The target is a DUF4168 domain-containing protein from Hymenobacter.

Target sequence: MTLKPLLLVAGLLAATAPSFAQTTPAAVAAATQTREMAERLKLNEAQYIRLLRVNRTRLDRQQEIELANKTNPARRSTLLAELQGQYEQECSRILSPSQLSQLQQDGSLPTGVANGNG

Starting minibinder sequence: SREEIEAIMRLVRELRREVRRAPGPSPLVQAVRIVYAALILQYLREGVPPERAKRVADRASRLISAVLGAKDPEELRRAERELREYLEELQ

All structures and outcomes below are computed predictions, and none is confirmed by experiment.

The binder bearing A31I/Q42M is predicted to stick to the target better than the starting design. Both mutations lie in helix 2. A31 only grazes target V9, whereas the larger I31 rests against target M1. Q42 contacts target A17, and M42 extends this to T16 and P18. Nonpolar side chains plausibly suit this largely hydrophobic stretch, although neither mutation can be credited alone. Both are carried forward.

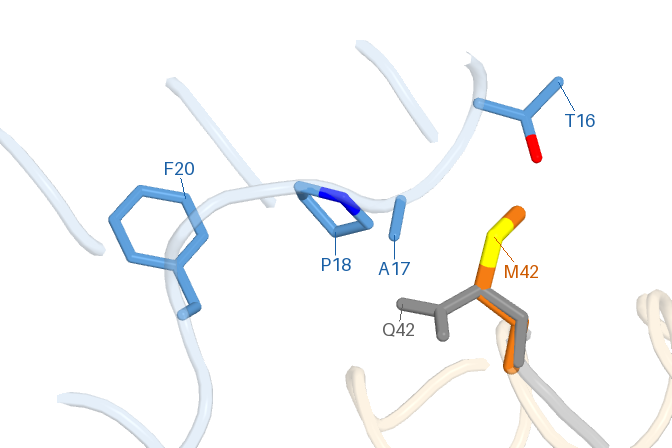
Q42M beside target T16, A17, P18 and F20, with the old side chain gray, the new one orange and target residues blue. Only one of the repeated predictions is pictured each time, with dashes for its possible hydrogen bonds; a bond that most other predictions lack is treated as absent in the text.

The Q30L/Q91H mutant is compared with the best design so far, and its predicted binding is judged about equivalent. In helix 2, L30 firms up a marginal contact with target M1. At the binder's C terminus, H91 gives up a backbone hydrogen bond to target R50 and only brushes R50 and R53. The effects may be small or may cancel, and neither mutation is kept.

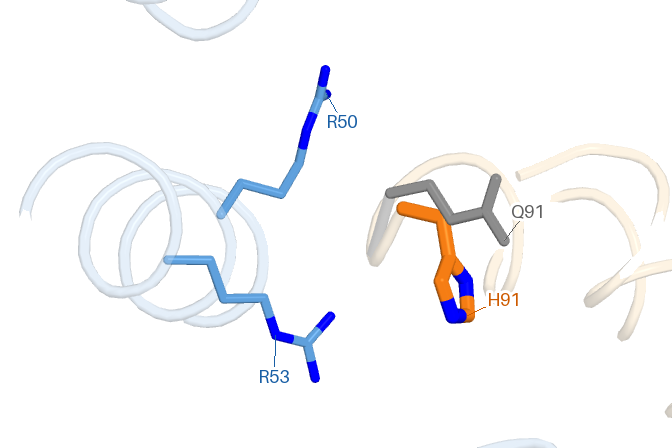
Q91H beside target R50 and R53.

Per the model, V48W/R55N/I64D probably lowers affinity for the target greatly. The mutant cannot be placed reliably, so only the old contacts offer clues. In helix 3, R55 forms a salt bridge with target E45 that neutral asparagine cannot reproduce, and I64D puts a charge near target L12. Tryptophan may also crowd the loop where V48 skims target Y48, I49 and L52. The mutations are discarded.

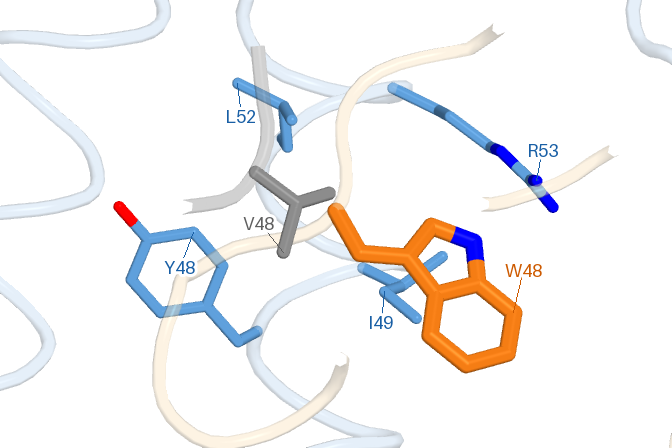
V48W laid onto the earlier design's pose, with target Y48, I49, L52 and R53.

The E18R/E89A mutant is modelled as a worse binder than the best design so far and is dropped. E18, in helix 1, lies against target K4 and P5 and forms a salt bridge with K4, while R18 makes no lasting contact. Position 89 in helix 4 stays at the fringe of target A46 and R50. Charge reversal beside the lysine is therefore the likelier cause.

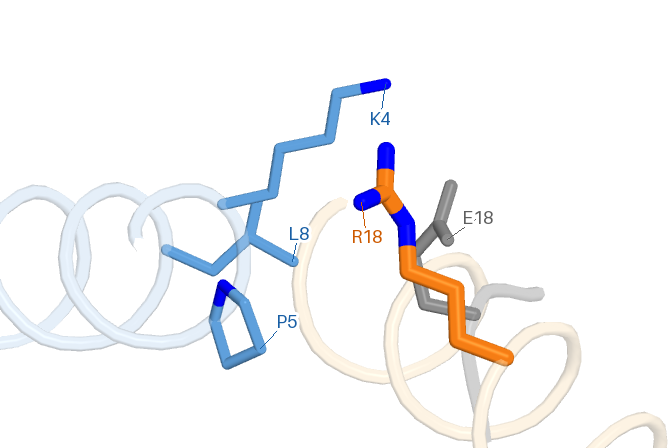
E18R beside target K4, P5 and L8.

The binder with E46D/P49D/Q91Y is a far weaker predicted hit than the best design so far and is not kept. No dependable binding mode emerges. E46, in helix 2, contacts target P18 and pairs with target R53, which the shorter aspartate may struggle to reach. P49D replaces a loop proline resting on target Y48 with a charged residue. Q91Y is less suspect, since histidine appears tolerated there.

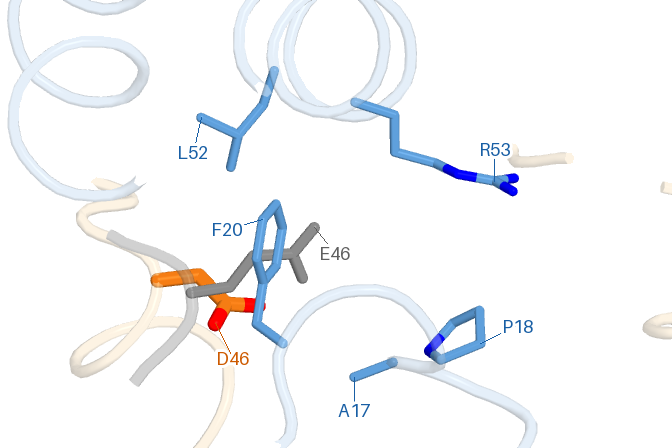
E46D beside target A17, P18, F20, L52 and R53.

With E4R/A7R/P27L, the binder appears in the model to bind the target more tightly. In helix 1, E4 hardly reaches target A15, but the longer R4 lies against it and hydrogen bonds to its backbone, while R7 gains only a glancing contact there. In helix 2, L27 covers target M1 and P5 where proline has no stable contact, although binder I31 loses M1. Positions 4 and 27 may thus secure opposite ends of the target's first helix. All three mutations are carried forward.

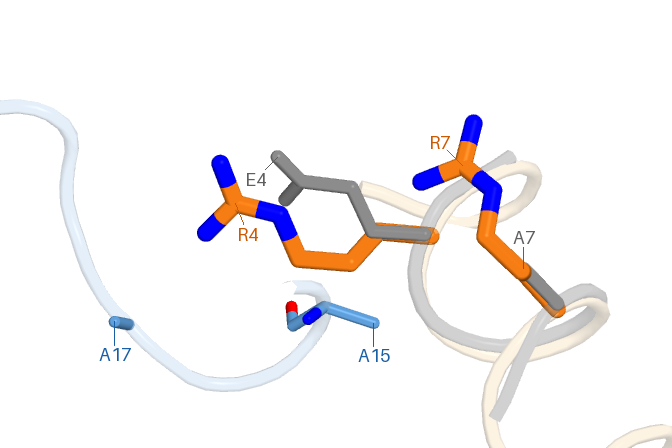
E4R and A7R beside target A15 and A17.

The binder bearing G47I/P49Y is predicted to stick to the target far worse than the best design so far and is set aside. Its placement is uncertain. Both positions lie in the loop between helices 2 and 3, where G47 skirts target A31, Y48 and L52 and P49 sits on target Y48. Replacing glycine and proline with bulky residues could distort the turn or crowd this surface.

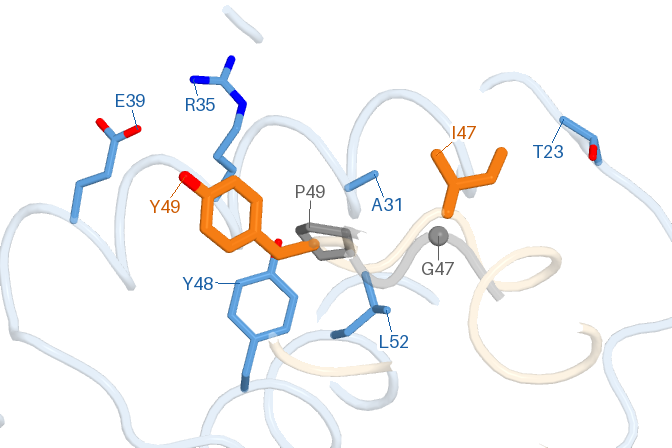
G47I and P49Y laid onto the earlier design's pose, with target residues including A31, Y48 and L52.

The I8T/E18D/R55M mutant is weighed against the best design so far, and its computed binding is judged far worse. In helix 1, I8 spans target L12, A15 and T16, but the smaller, polar T8 keeps only L12. D18 retains the salt bridge to target K4 while losing P5. M55 still touches target E45 but cannot pair with its charge, and binder R52 loses its bridge to E45 too. New hydrogen bonds elsewhere apparently fail to compensate, and the mutant is dropped.

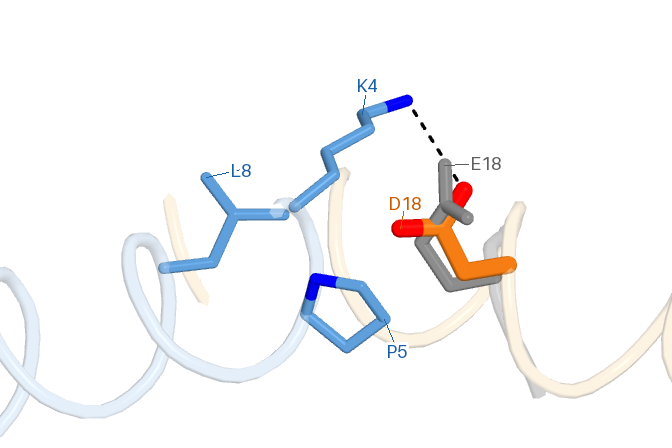
E18D beside target K4, P5 and L8.

Per the model, E18D/V48Y/R52K probably reduces affinity sharply, so it is not retained. No trustworthy complex is obtained. Before mutation, R52 in helix 3 bridges to target E45, lies against target Y48 and hydrogen bonds to the backbone of target L43. Lysine keeps the charge but lacks the broad guanidinium group that may support these contacts together. The bulkier loop residue at 48 and the shorter acid at 18 could also contribute.

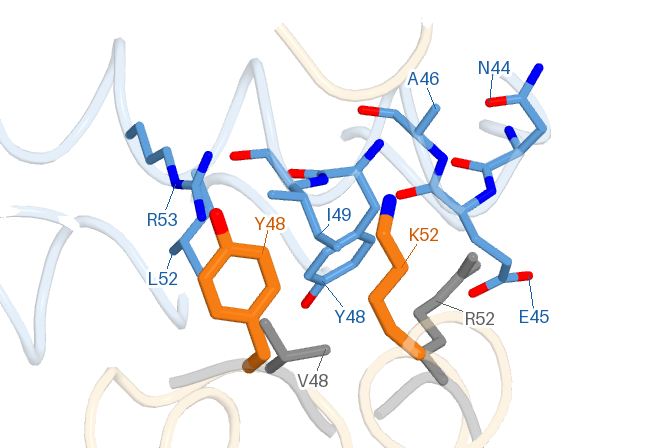
R52K and V48Y laid onto the earlier design's pose, with target residues including E45, Y48, I49 and L52.

The R21Y/E46H/V56I mutant is expected to be a much worse binder than the best design so far and is discarded. R21Y removes a positive charge in helix 1 near target K4 without gaining a steady contact, and I56 in helix 3 meets target E45 and I49 as valine does. H46 contacts target F20 instead of P18 and R53. The lost salt bridge to R53 is a plausible cause, though it is not tested alone.

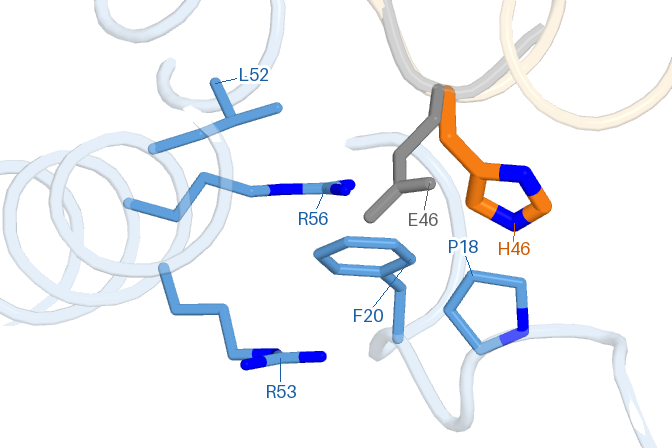
E46H beside target P18, F20, L52, R53 and R56.

The binder with M42R/E89L/Q91A is a weaker predicted hit than the best design so far and is not adopted. M42 by now rests on target L13, T16 and A17, and R42 stays at this site, hydrogen bonding to T16 and the L13 backbone. However, binder R4 loses its hydrogen bond to target A15, L89 loosens the contact with target A46, and A91 loses the bond to target R50. Burying a charge among nonpolar residues may also cost more than the new bonds return.

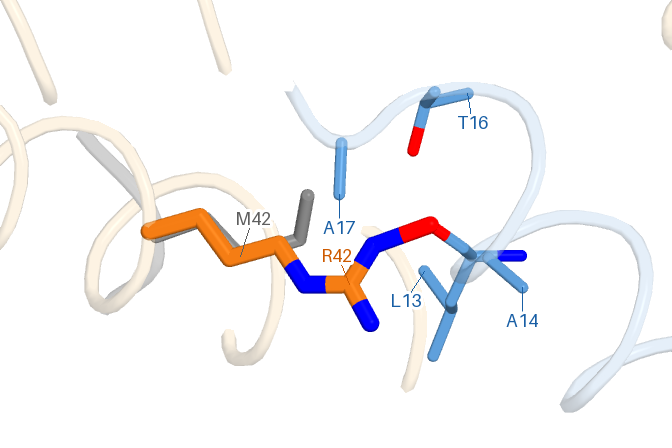
M42R beside target L13, A14, T16 and A17.

With I34L/L87V/Q91M, the binder is predicted to hold the target more tightly. In helix 2, I34 contacts target M1, while L34 reaches both M1 and V9. Nearby, binder Q30 gains a hydrogen bond to the M1 backbone and binder V35 settles against V9. Position 87 in helix 4 makes no stable target contact before or after, and M91 forfeits the hydrogen bond to target R50. A closer fit of helix 2 is the likeliest explanation, and all three mutations are carried forward.

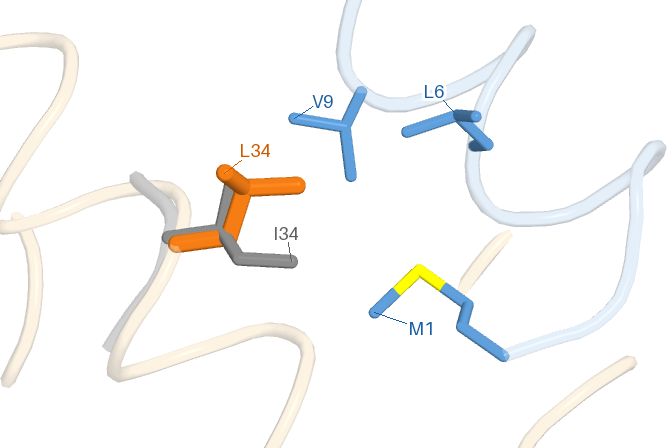
I34L beside target M1, L6 and V9.

The binder bearing R4F/Y43V/P49M is predicted to stick far less well than the best design so far and is rejected. It adopts no well-defined position on the target. Phenylalanine cannot supply the hydrogen bonds that R4 now donates to the backbone of target A15 and A17. Y43V shrinks the helix 2 residue covering target I49, and P49M again removes the proline on target Y48. Any of these could contribute.

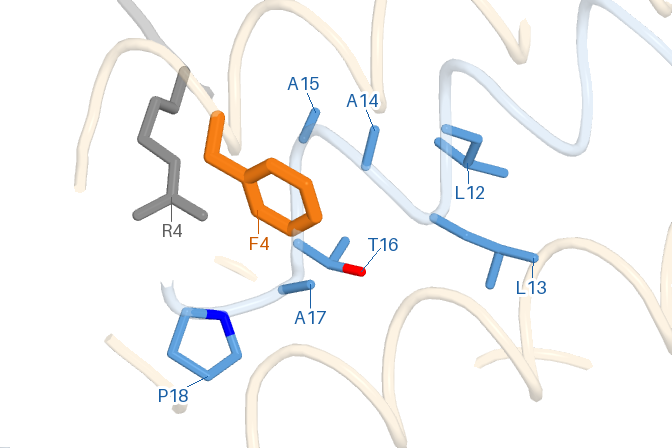
R4F laid onto the earlier design's pose, with target residues L12 through P18.

The E89A/L90G mutant is set against the best design so far, and its modelled binding is judged far worse. Position 89 remains peripheral. L90, in helix 4, rests on target A46, whereas G90 only skims target I49 and R50. Glycine removes a hydrophobic side chain and may fray the helix end, although E89A, present in an earlier unfavorable mutant, cannot be excluded. Neither is kept.

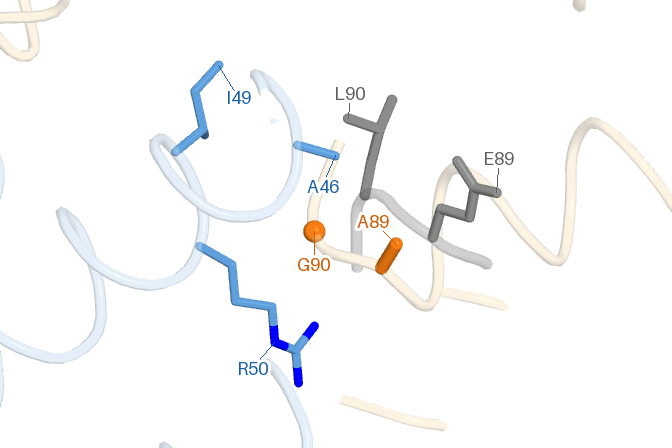
L90G and E89A beside target A46, I49 and R50.

Per the model, M42T/V48E probably weakens affinity severely, and the pair is dropped. The mutant's contacts cannot be assigned with confidence. Threonine is shorter than methionine and less suited to a helix, so it may fail to cover target T16 and A17. V48E brings a charge close to target Y48, I49 and L52, a mostly nonpolar patch.

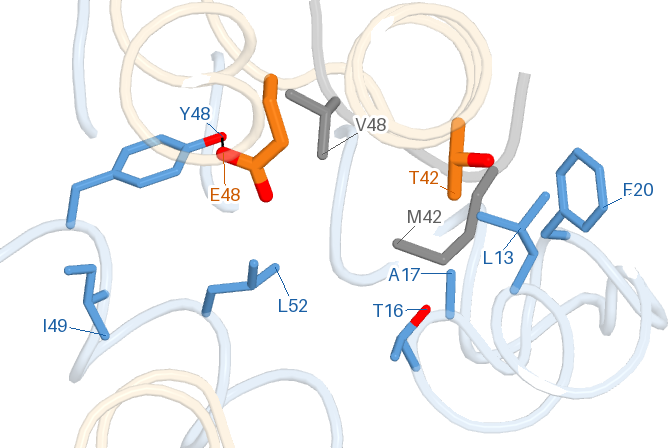
M42T and V48E with target residues including T16, A17, Y48, I49 and L52.

The L34F/R52H mutant is computed to be a worse binder than the best design so far and is not retained. F34 keeps the contacts with target M1 and V9, though binder V35 loses V9. H52 still lies against target E45 and Y48 but, being shorter and mostly uncharged, forms no salt bridge. That loss may explain the result, perhaps together with crowding by the phenyl ring.

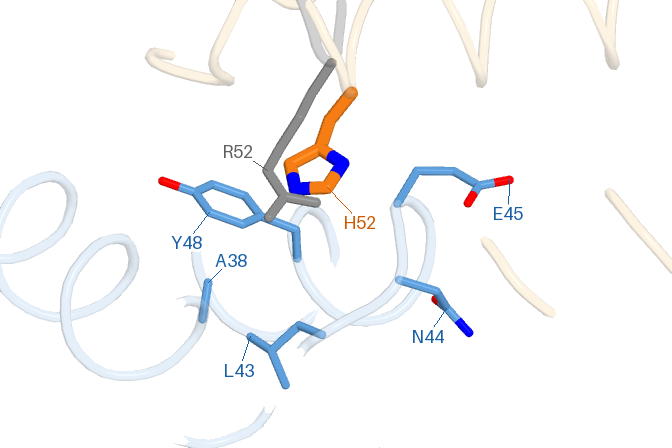
R52H beside target A38, L43, N44, E45 and Y48.

The binder with V12I/Y43R/E89L is a much weaker predicted hit than the best design so far and is discarded. Position 12 in helix 1 keeps its contact with target L12, and position 89 stays marginal. R43 touches target I49 as tyrosine does, but places a positive charge near target R53. Repulsion is a reasonable inference, and binder L15, L34 and V35 also lose contacts with target P5, M1 and V9, respectively.

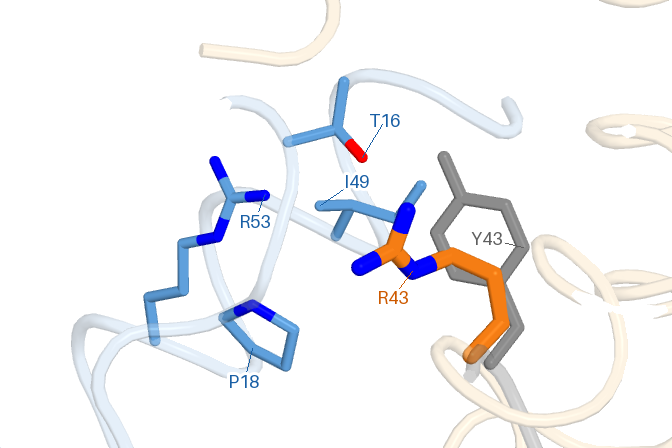
Y43R beside target T16, P18, I49 and R53.

The best design overall carries E4R/A7R/P27L/A31I/I34L/Q42M/L87V/Q91M. It is predicted to bind far better than the starting design, through a confidently modelled interface.

Final sequence: SRERIERIMRLVRELRREVRRAPGPSLLVQIVRLVYAALILMYLREGVPPERAKRVADRASRLISAVLGAKDPEELRRAERELREYVEELM

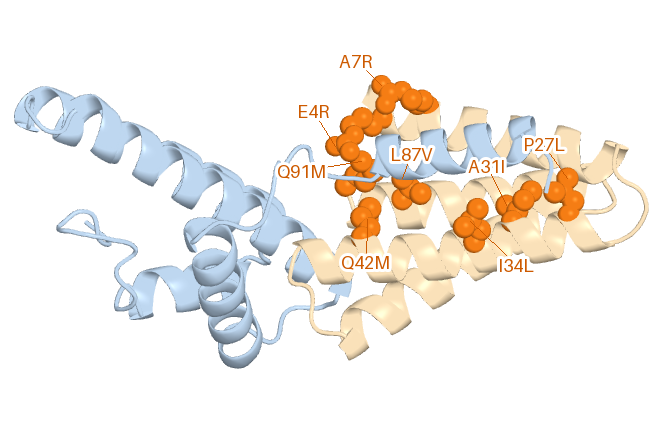
The final complex, with the target pale blue, the binder pale orange and side chains that differ from the start as orange spheres.

Because every mutant combines mutations, preferences at single positions are inferences. The predictions favor a nonpolar binder face along target M1 to A17, built from I8, L11, V12 and L15 in helix 1 and L27, L34, V35, A38, L39 and M42 in helix 2. Hydrogen bond donors at binder R4 and Q30 hold the target backbone at either end. Binder Y43, P49, V56 and L90 cover a second patch around target A46, Y48 and I49. The favored charges are glutamates at binder positions 18 and 46, facing target K4 and R53, and arginines at 52 and 55, facing target E45.

The predictions disfavor shortening, neutralizing or reversing these charged residues, placing arginine at binder position 42 or 43, and shrinking the side chains at 8, 42, 43 or 90. Most consistently, they favor leaving the loop between helices 2 and 3 intact, since every mutant that alters binder V48 or P49 loses a reliable binding mode.